A nanobody against DinB from Bacteroidota

The nanobody covers a patch of the damage-inducible protein DinB where an exposed strand and its adjoining loop lie beside a cluster of aromatic and methionine side chains, with histidines nearby. All structures and binding effects described here are computed, and none has been measured.

Target sequence: MIKKALLGEFLHEAENTRKILKAIPDSALDWKPSEKNWTTGQLASHIAEVYNWYEPTFNQDTFDMGAYKYDKGDISKTENILAKFEENVANAQKALENSDENTYFNEWKMEMNGNILFPPSPKIQVIRGFLYNHLYHHRGELVVYLRSTGNKVPGLYGPTADDKI

Starting nanobody: QVQLQESGGGLVQAGGSLRLSCAGSGRTLINFVMAWFRQAPGKEREFVSSIYVKDGRTVYRDSVKGRFTIARDNAANAVYLQMNSLKPEDTAVYYCAALDLMRFEMYWGQGTQVTVSS

Co-folded model of the target and the binder:
């Protein structure tokens, strides 16, 4: 029941994320709102990277920050970010499909070199917060980045100012 | 972009107390996990305690439970480690660390020496 709902949401929202990523022209990738913010490319690359967190979150009880490697590749072209996104989404889908929903209420923790860094939390809360809600938060930021760089924003949940009514 | 400054270290006799402080600058720490690590000479850096600043949930290394208390002061953009009933094995350089949960980035302070004499 919970797994089927999470998979349905994942498939629908991954398509929405794809639409937004495809809307980024290469010329927008170096833009940032301030020195305290990521560039468009960094934000988009991060969105793609969150899908790599699905396997350790769904199918393990521990995420080791000390062993974590982030290879964003060349983020100067949207096509490279999209290629990473597609690879990571495919792997995340398999991780979710292979997951055991009987474990979703197990404790999950984040470690640093074998030491607990983040308090143990029910895995389902981590799935909701660090994967799903986290993606939607950043995707909402990316909409503002597209607007701020003078680019059209695809309709995800309804018409945008760029859509004809 | 987050800068961390530890203070409050020093020399204390066994059974004594110290309070370490870690002040953050550059950004507010509300969405961070703040942690204390320590490193004794010739040993690997080890976790001591952490706090999720937003909701106050804490984690402690077993050997310090009941003796150490981590606390937050959001108005001061700081966290503290109250260390009671100190033992010689608590002697180490203590490092403040900050994990940005929104960016998955880790920041470190320079460390403060704590020395517990027998």
């Amino acid at each position: 029941m919970i797994k089927k709902a999470l998979l349905g949401e994942f498939l629908h929202e991954a398509e929405n994320t794809r639409k937004i990523l495809k809307a980024i022209p290469d010329s927008a990738l170096d833009w940032k709102p301030s020195e305290k913010n990521w560039t468009t490319g960094q934000l988009a690359s991060h969105i793609a990277e969150v899908y790599n967190w699905y396997e350790p979150t769904f199918n393990q009880d521990t995420f080791d920050m000390g062993a974590y490697k982030y290879d964003k590749g060349d983020i100067s072209k949207t096509e490279n970010i999209l290629a990473k996104f597609e690879e990571n989404v495919a792997n995340a889908q398999k991780a979710l499909e292979n997951s055991d929903e009987n474990t979703y209420f197990n404790e999950w923790k984040m470690e640093m070199n074998g030491n607990i860094l983040f308090p143990p939390s029910p895995k389902i809360q981590v799935i909701r917060g660090f994967l799903y809600n986290h993606l939607y938060h950043h995707r909402g930021e990316l909409v503002v980045y597209l607007r701020s760089t003078g680019n059209k924003v695809p309709g995800l949940y309804g018409p945008t100012a760029d859509d004809k009514i | 972009q987050v800068q961390l400054q530890e203070s409050g270290g020093g020399l204390v006799q066994a059974g004594g107390s110290l309070r370490l402080s870690c002040a953050g600058s550059g950004r507010t720490l509300i969405n961070f996990v703040m942690a204390w690590f320590r490193q004794a000479p010739g040993k690997e850096r080890e976790f001591v305690s952490s706090i999720y600043v937003k909701d106050g949930r804490t984690v402690y290394r077993d050997s310090v439970k009941g003796r150490f208390t981590i606390a937050r002061d959001n108005a001061a953009n700081a966290v503290y480690l109250q260390m009671n009933s100190l033992k010689p094995e608590d002697t180490a350089v203590y490092y403040c660390a900050a994990l940005d949960l929104m960016r998955f980035e880790m920041y470190w302070g320079q460390g403060t020496q704590v020395t517990v004499s027998s």

Residues are numbered sequentially along each chain, not by an antibody scheme. The binder's CDR2 lies along the target's strand and loop at I116 to S121, while CDR3 reaches the aromatic cluster of target W53, F63, M65 and Y68. Each variant is compared with its parent, the best design up to that point.

How does Y52N + L101D + R103T + F104L change binding to DinB?

Prediction: It erodes binding severely. In the parent, binder Y52 and L101 rest on target F118, R103 on target W38, and F104 in the aromatic cluster. The variant cannot be placed reliably, but putting polar and charged groups against a phenylalanine is a plausible cost. The starting design remains the parent.

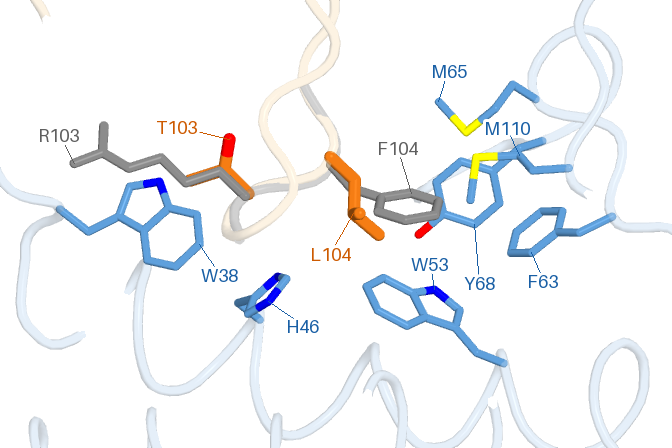
F104L and R103T laid onto the parent's pose, with old side chains gray, new ones orange, and target residues including W38, W53 and F63 blue. Each close-up shows one of several predicted models, with close polar atoms joined by dashes; some don't hold up in repeat predictions, and the text doesn't count them.

Does G26L + V59T + R103K + F104I disrupt association with the target?

Prediction: No, association is promoted. Binder T59 keeps valine's contacts with target I116 and P119 and adds a hydrogen bond to the I116 backbone. I104 stays in the cluster, exchanging target M110 for F130, and K103 still lies against target W38. Position 26 loses a glancing contact with target K36. The new bond and the repacking may both help, though neither is isolated. This variant becomes the parent.

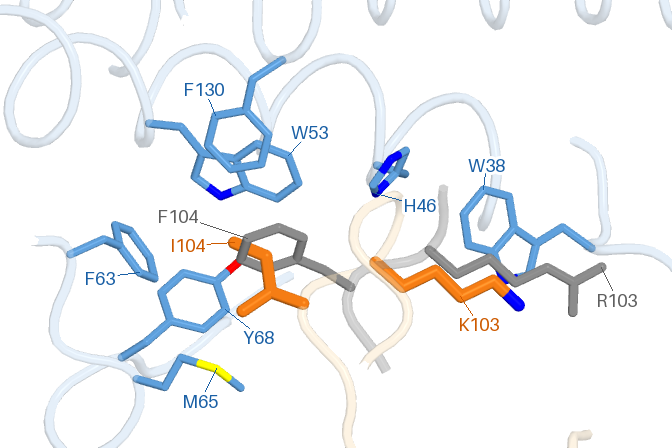
F104I and R103K with target W38, W53, F63, Y68 and F130.

Does L101M + I104V leave affinity intact?

Prediction: Affinity actually increases. Binder M101 touches target M110 and F118 as leucine does, and the smaller V104 keeps all of isoleucine's partners. Elsewhere, binder S50 gains a hydrogen bond to the backbone of target I116, which suggests that the nanobody settles more closely on the strand. Both substitutions are carried forward.

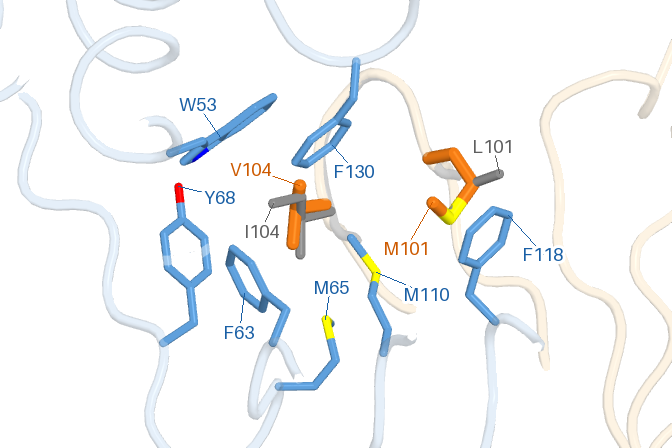
I104V and L101M with target W53, F63, M110, F118 and F130.

Does the S50G + Y52F + M101F + V104L variant retain less affinity than the parent?

Prediction: Yes, far less. The parent's S50 bonds to the backbone of target I116 and L117, and glycine has no hydroxyl to offer. Binder position 52 also loses its hydroxyl, while 101 and 104 grow bulkier. Lost bonding or crowding could be responsible, but no dependable structure emerges to tell them apart. The parent stays.

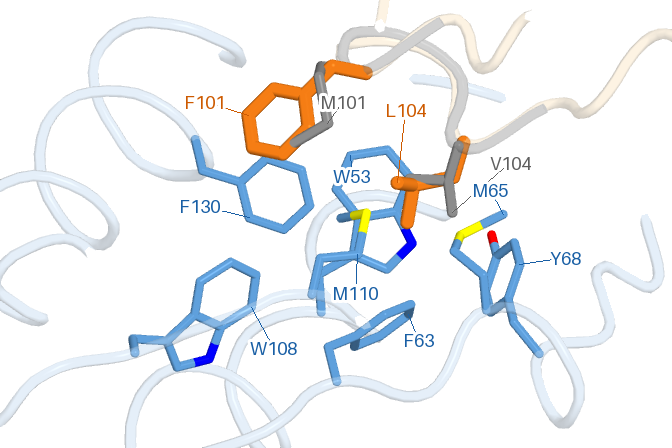
V104L and M101F with target W53, F63, W108, M110 and F130.

What does R57G + L99R do to binding?

Prediction: It weakens binding greatly. Binder R57 lies on target P119 and hydrogen-bonds to S121 and the P120 backbone, while binder L99 sits against target M65 and L117. The variant's placement is uncertain, but it probably gives up the hold on the loop and pushes a charge into a nonpolar patch. Neither substitution is kept.

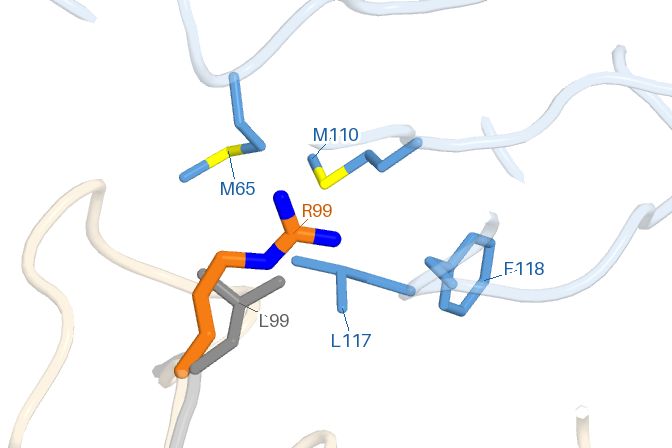
L99R laid onto the parent's pose, with target M65, M110, L117 and F118.

Is association disrupted by T59V + V104F?

Prediction: Yes, severely. Restoring these starting residues removes the hydrogen bonds from binder positions 59 and 50 to the backbone of target I116. F104 keeps valine's partners and adds target M110, which binder M101 exchanges for F130. Binder M102 gains a backbone bond to target H138 but stops packing against H134. The ring's wider reach apparently cannot offset a looser hold on the strand, and the parent stands.

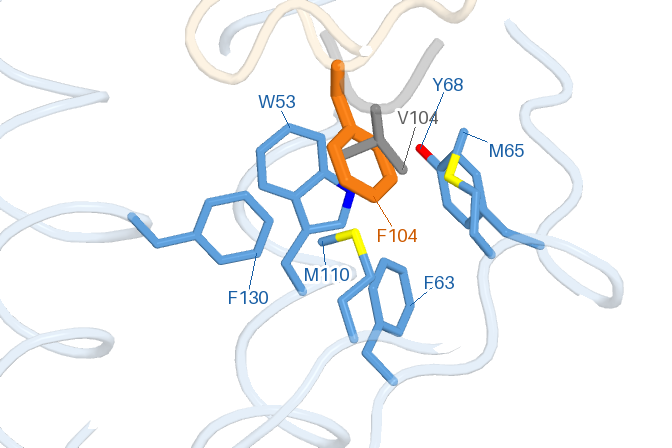
V104F with target W53, F63, M65, Y68, M110 and F130.

Does affinity survive L99F + M101L intact?

Prediction: No, it drops steeply. In the parent, L99 meets target M65 and L117, and M101 meets target M110 and F118. No reliable binding mode is found for the variant. Leucine at 101 is tolerated in earlier parents, so an oversized ring at 99 is the likelier cause. The pair is discarded.

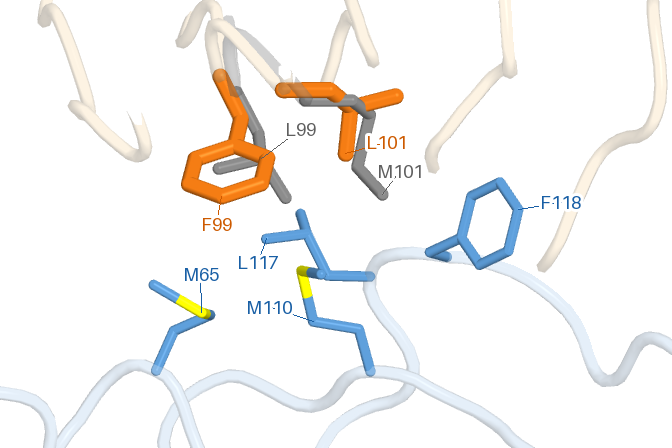
L99F and M101L with target M65, M110, L117 and F118.

Does the V33L + Y52L variant hold less affinity than its parent?

Prediction: Yes, much less. Binder V33, in CDR1, touches target L117 and F118, and binder Y52 covers target F118 and P119. Both replacements are hydrophobic, which suggests that shape matters here as well, although the new contacts are unresolved. The parent is unchanged.

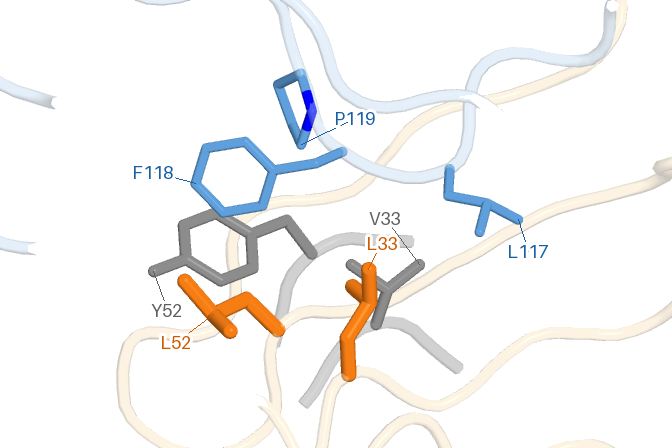
V33L and Y52L with target L117, F118 and P119.

How is binding changed by S50M + K103E?

Prediction: It is heavily eroded. Binder M50 gives up serine's backbone bonds and leans on target M112 and N115, and the nanobody shifts. E103 keeps target W38 and bonds to H134 and H138, while binder Y52 gains a bond to the target's I116 backbone. However, binder V33 loses target F118, and framework F47 moves from target N115 and L117 to N113. The new bonds seem a poor trade for the original seating, and the variant is dropped.

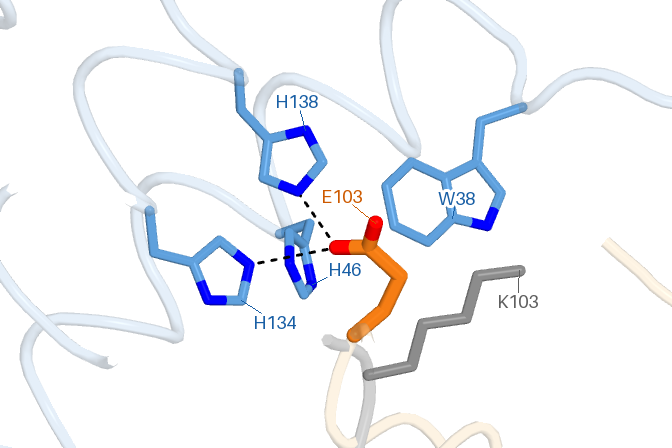
K103E with target W38, H46, H134 and H138.

Does T59V + L99Q disrupt the nanobody's association with DinB?

Prediction: Yes, strongly. Valine lacks the hydroxyl that links binder T59 to target I116, and glutamine brings a polar amide to where binder L99 meets target M65 and L117. Either could hurt, and the complex is too uncertain to show which. The parent is retained.

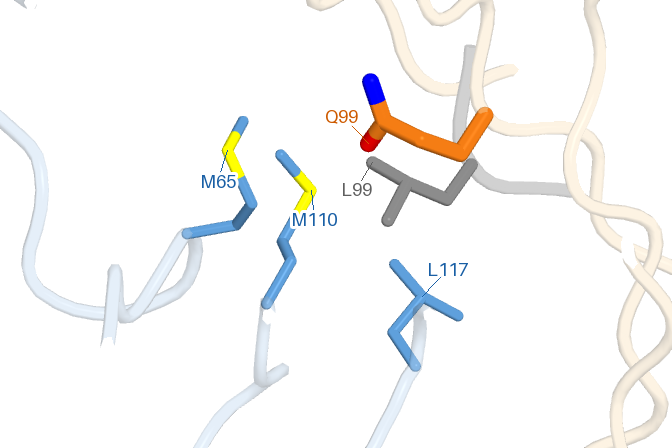
L99Q with target M65, M110 and L117.

Is affinity preserved with V33S + S50H?

Prediction: No, it falls sharply. Serine at binder position 33 offers less nonpolar surface to target L117 and F118, and histidine at 50 puts a ring where a small hydroxyl meets the strand's backbone. Poorer packing and crowding are inferences, since the variant has no trustworthy placement. It is set aside.

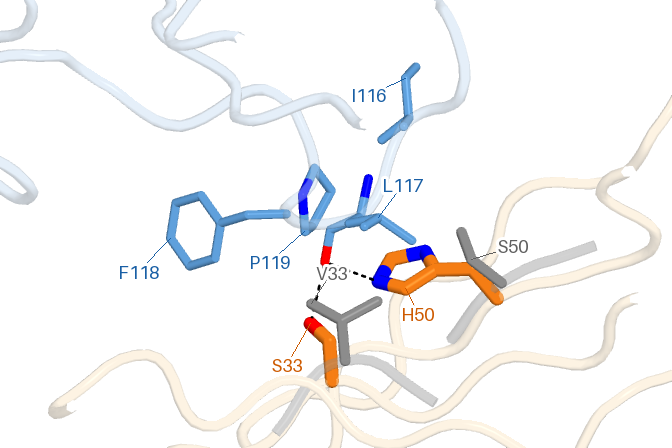
S50H and V33S with target I116, L117, F118 and P119.

Does the L29F + M101V variant retain less affinity than the parent?

Prediction: No, it holds more. Binder V101 keeps methionine's contacts with target M110 and F118, and position 29 has no lasting contact before or after. Binder M102 gains target F130 but loses its backbone bond to H46, and binder M106 gains target M65. A shorter side chain at 101 may let CDR3 repack, though an indirect effect of F29 is possible. This variant becomes the parent.

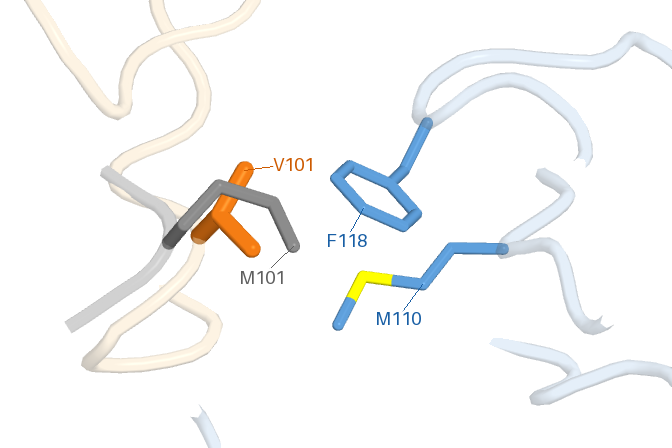
M101V with target M110 and F118.

What effect does T59Q + M102I have on binding?

Prediction: It undermines binding badly. Binder T59 bonds to the backbone of target I116, while binder M102 lies against target F130 and H134 and bonds to H134 through its own backbone. With no clear structure for the variant, one can only infer that glutamine is too long or that branched isoleucine fits poorly. Neither is adopted.

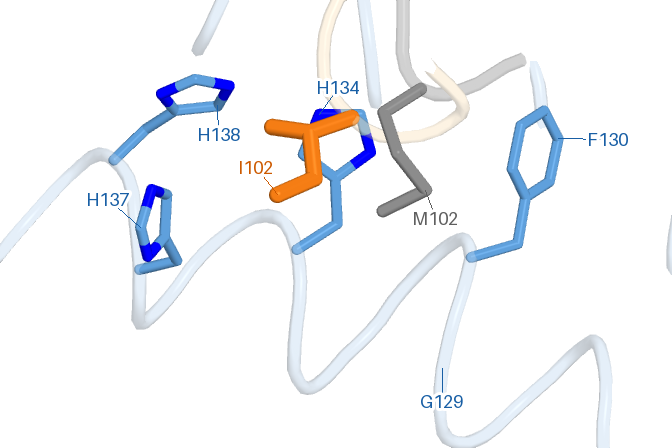
M102I with target G129, F130, H134, H137 and H138.

Does V33S + Y52E disturb association?

Prediction: Yes, association is greatly disrupted. Binder V33 and Y52 together cover target L117, F118 and P119. A small hydroxyl and a carboxylate are probably poor partners for that nonpolar stretch, though where they would sit is undetermined. The parent carries on.

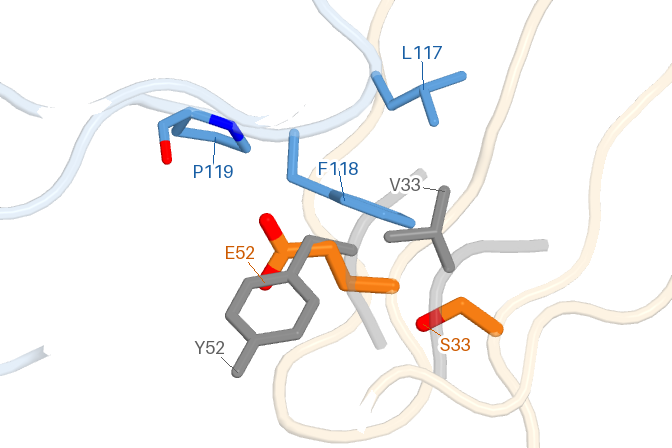
Y52E and V33S with target L117, F118 and P119.

Does T59V + V104F leave affinity intact now that the parent carries F29 and V101?

Prediction: No, affinity again drops a long way. Binder position 59 loses the hydroxyl that bonds to target I116, and a large ring replaces V104 in the cluster. This time no convincing complex forms in the model, so the smaller residue at 101 does not appear to rescue the pair. It is rejected again.

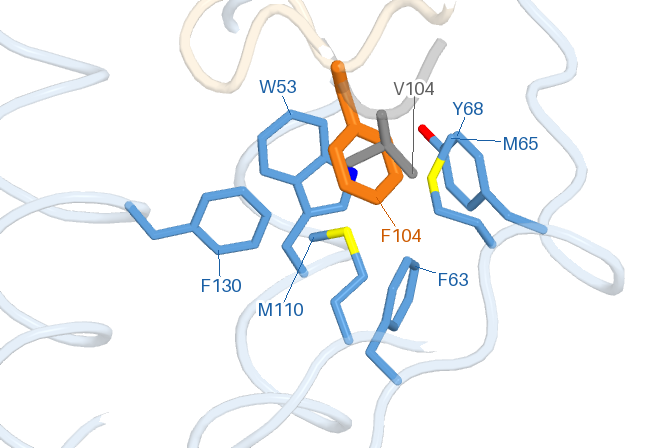
V104F among target W53, F63, M65, Y68, M110 and F130.

Is the Y52I + L99I variant left with less affinity than the parent?

Prediction: Yes, far less. Binder I52 keeps target F118 but loses P119, while I99 keeps leucine's partners. Binder S50 and R57 lose their bonds to the backbone of target I116 and P120, binder V33 loses target L117, and binder R27 approaches the similarly charged target K36. The hold along the strand and loop seems to loosen as a whole. The parent stays.

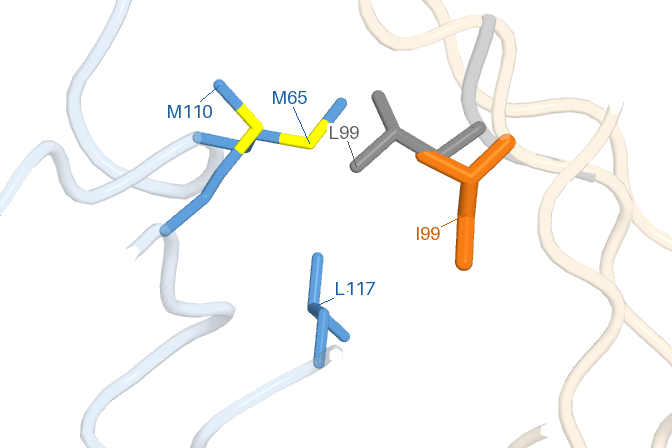
L99I with target M65, M110 and L117.

How does V101I + V104P alter binding?

Prediction: It erodes binding drastically. The parent's V101 touches target M110 and F118, and its V104 sits in the cluster. The variant's contacts cannot be established. Proline may distort CDR3 by restricting its backbone, although the extra bulk at 101 could contribute. Neither substitution is kept.

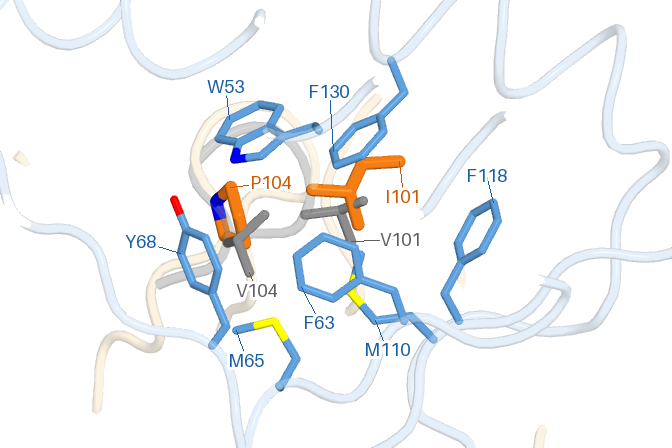
V104P and V101I with target W53, F63, M110, F118 and F130.

The best design overall carries G26L + L29F + V59T + L101V + R103K + F104V. It is predicted to bind far better than the starting nanobody, and its interface is modelled with confidence.

Final nanobody: QVQLQESGGGLVQAGGSLRLSCAGSLRTFINFVMAWFRQAPGKEREFVSSIYVKDGRTTYRDSVKGRFTIARDNAANAVYLQMNSLKPEDTAVYYCAALDVMKVEMYWGQGTQVTVSS

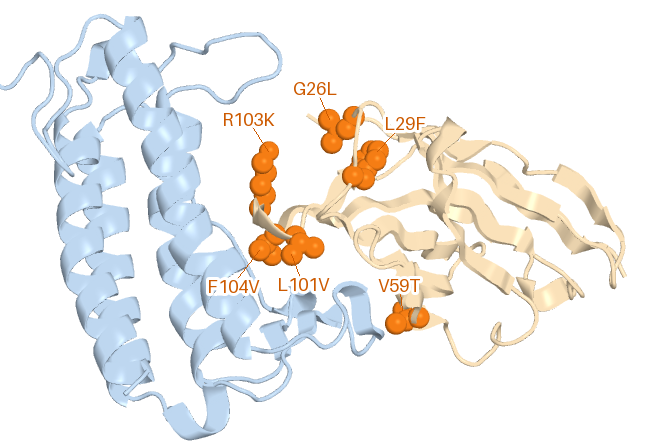
The whole final complex, with the target pale blue, the binder pale orange, and side chains that differ from the start as orange spheres.

What does this target want from a binder? Because substitutions always come in groups here, preferences at single positions are inferences. Along the target's strand and loop, the predictions favor small hydroxyl side chains at binder positions 50 and 59 to bond with the backbone of target I116, and arginine at 57 to hold target P119 to S121. They also favor binder V33, Y52 and L99 as a close-fitting cover for target L117 and F118.

Further along CDR3, the predictions favor compact hydrophobic residues, with valine at 101 against target M110 and F118 and valine at 104 in the aromatic cluster. Between them, binder M102 meets target F130 and H134, and binder K103 lies on target W38. Binder positions 26 and 29 make no steady contact, so their value is unclear. The predictions argue against polar or charged replacements at 33, 52, 99 and 101, extra bulk at 33, 50 or 99, a large ring or proline at 104, and any loss of the hydroxyls that reach the target's backbone.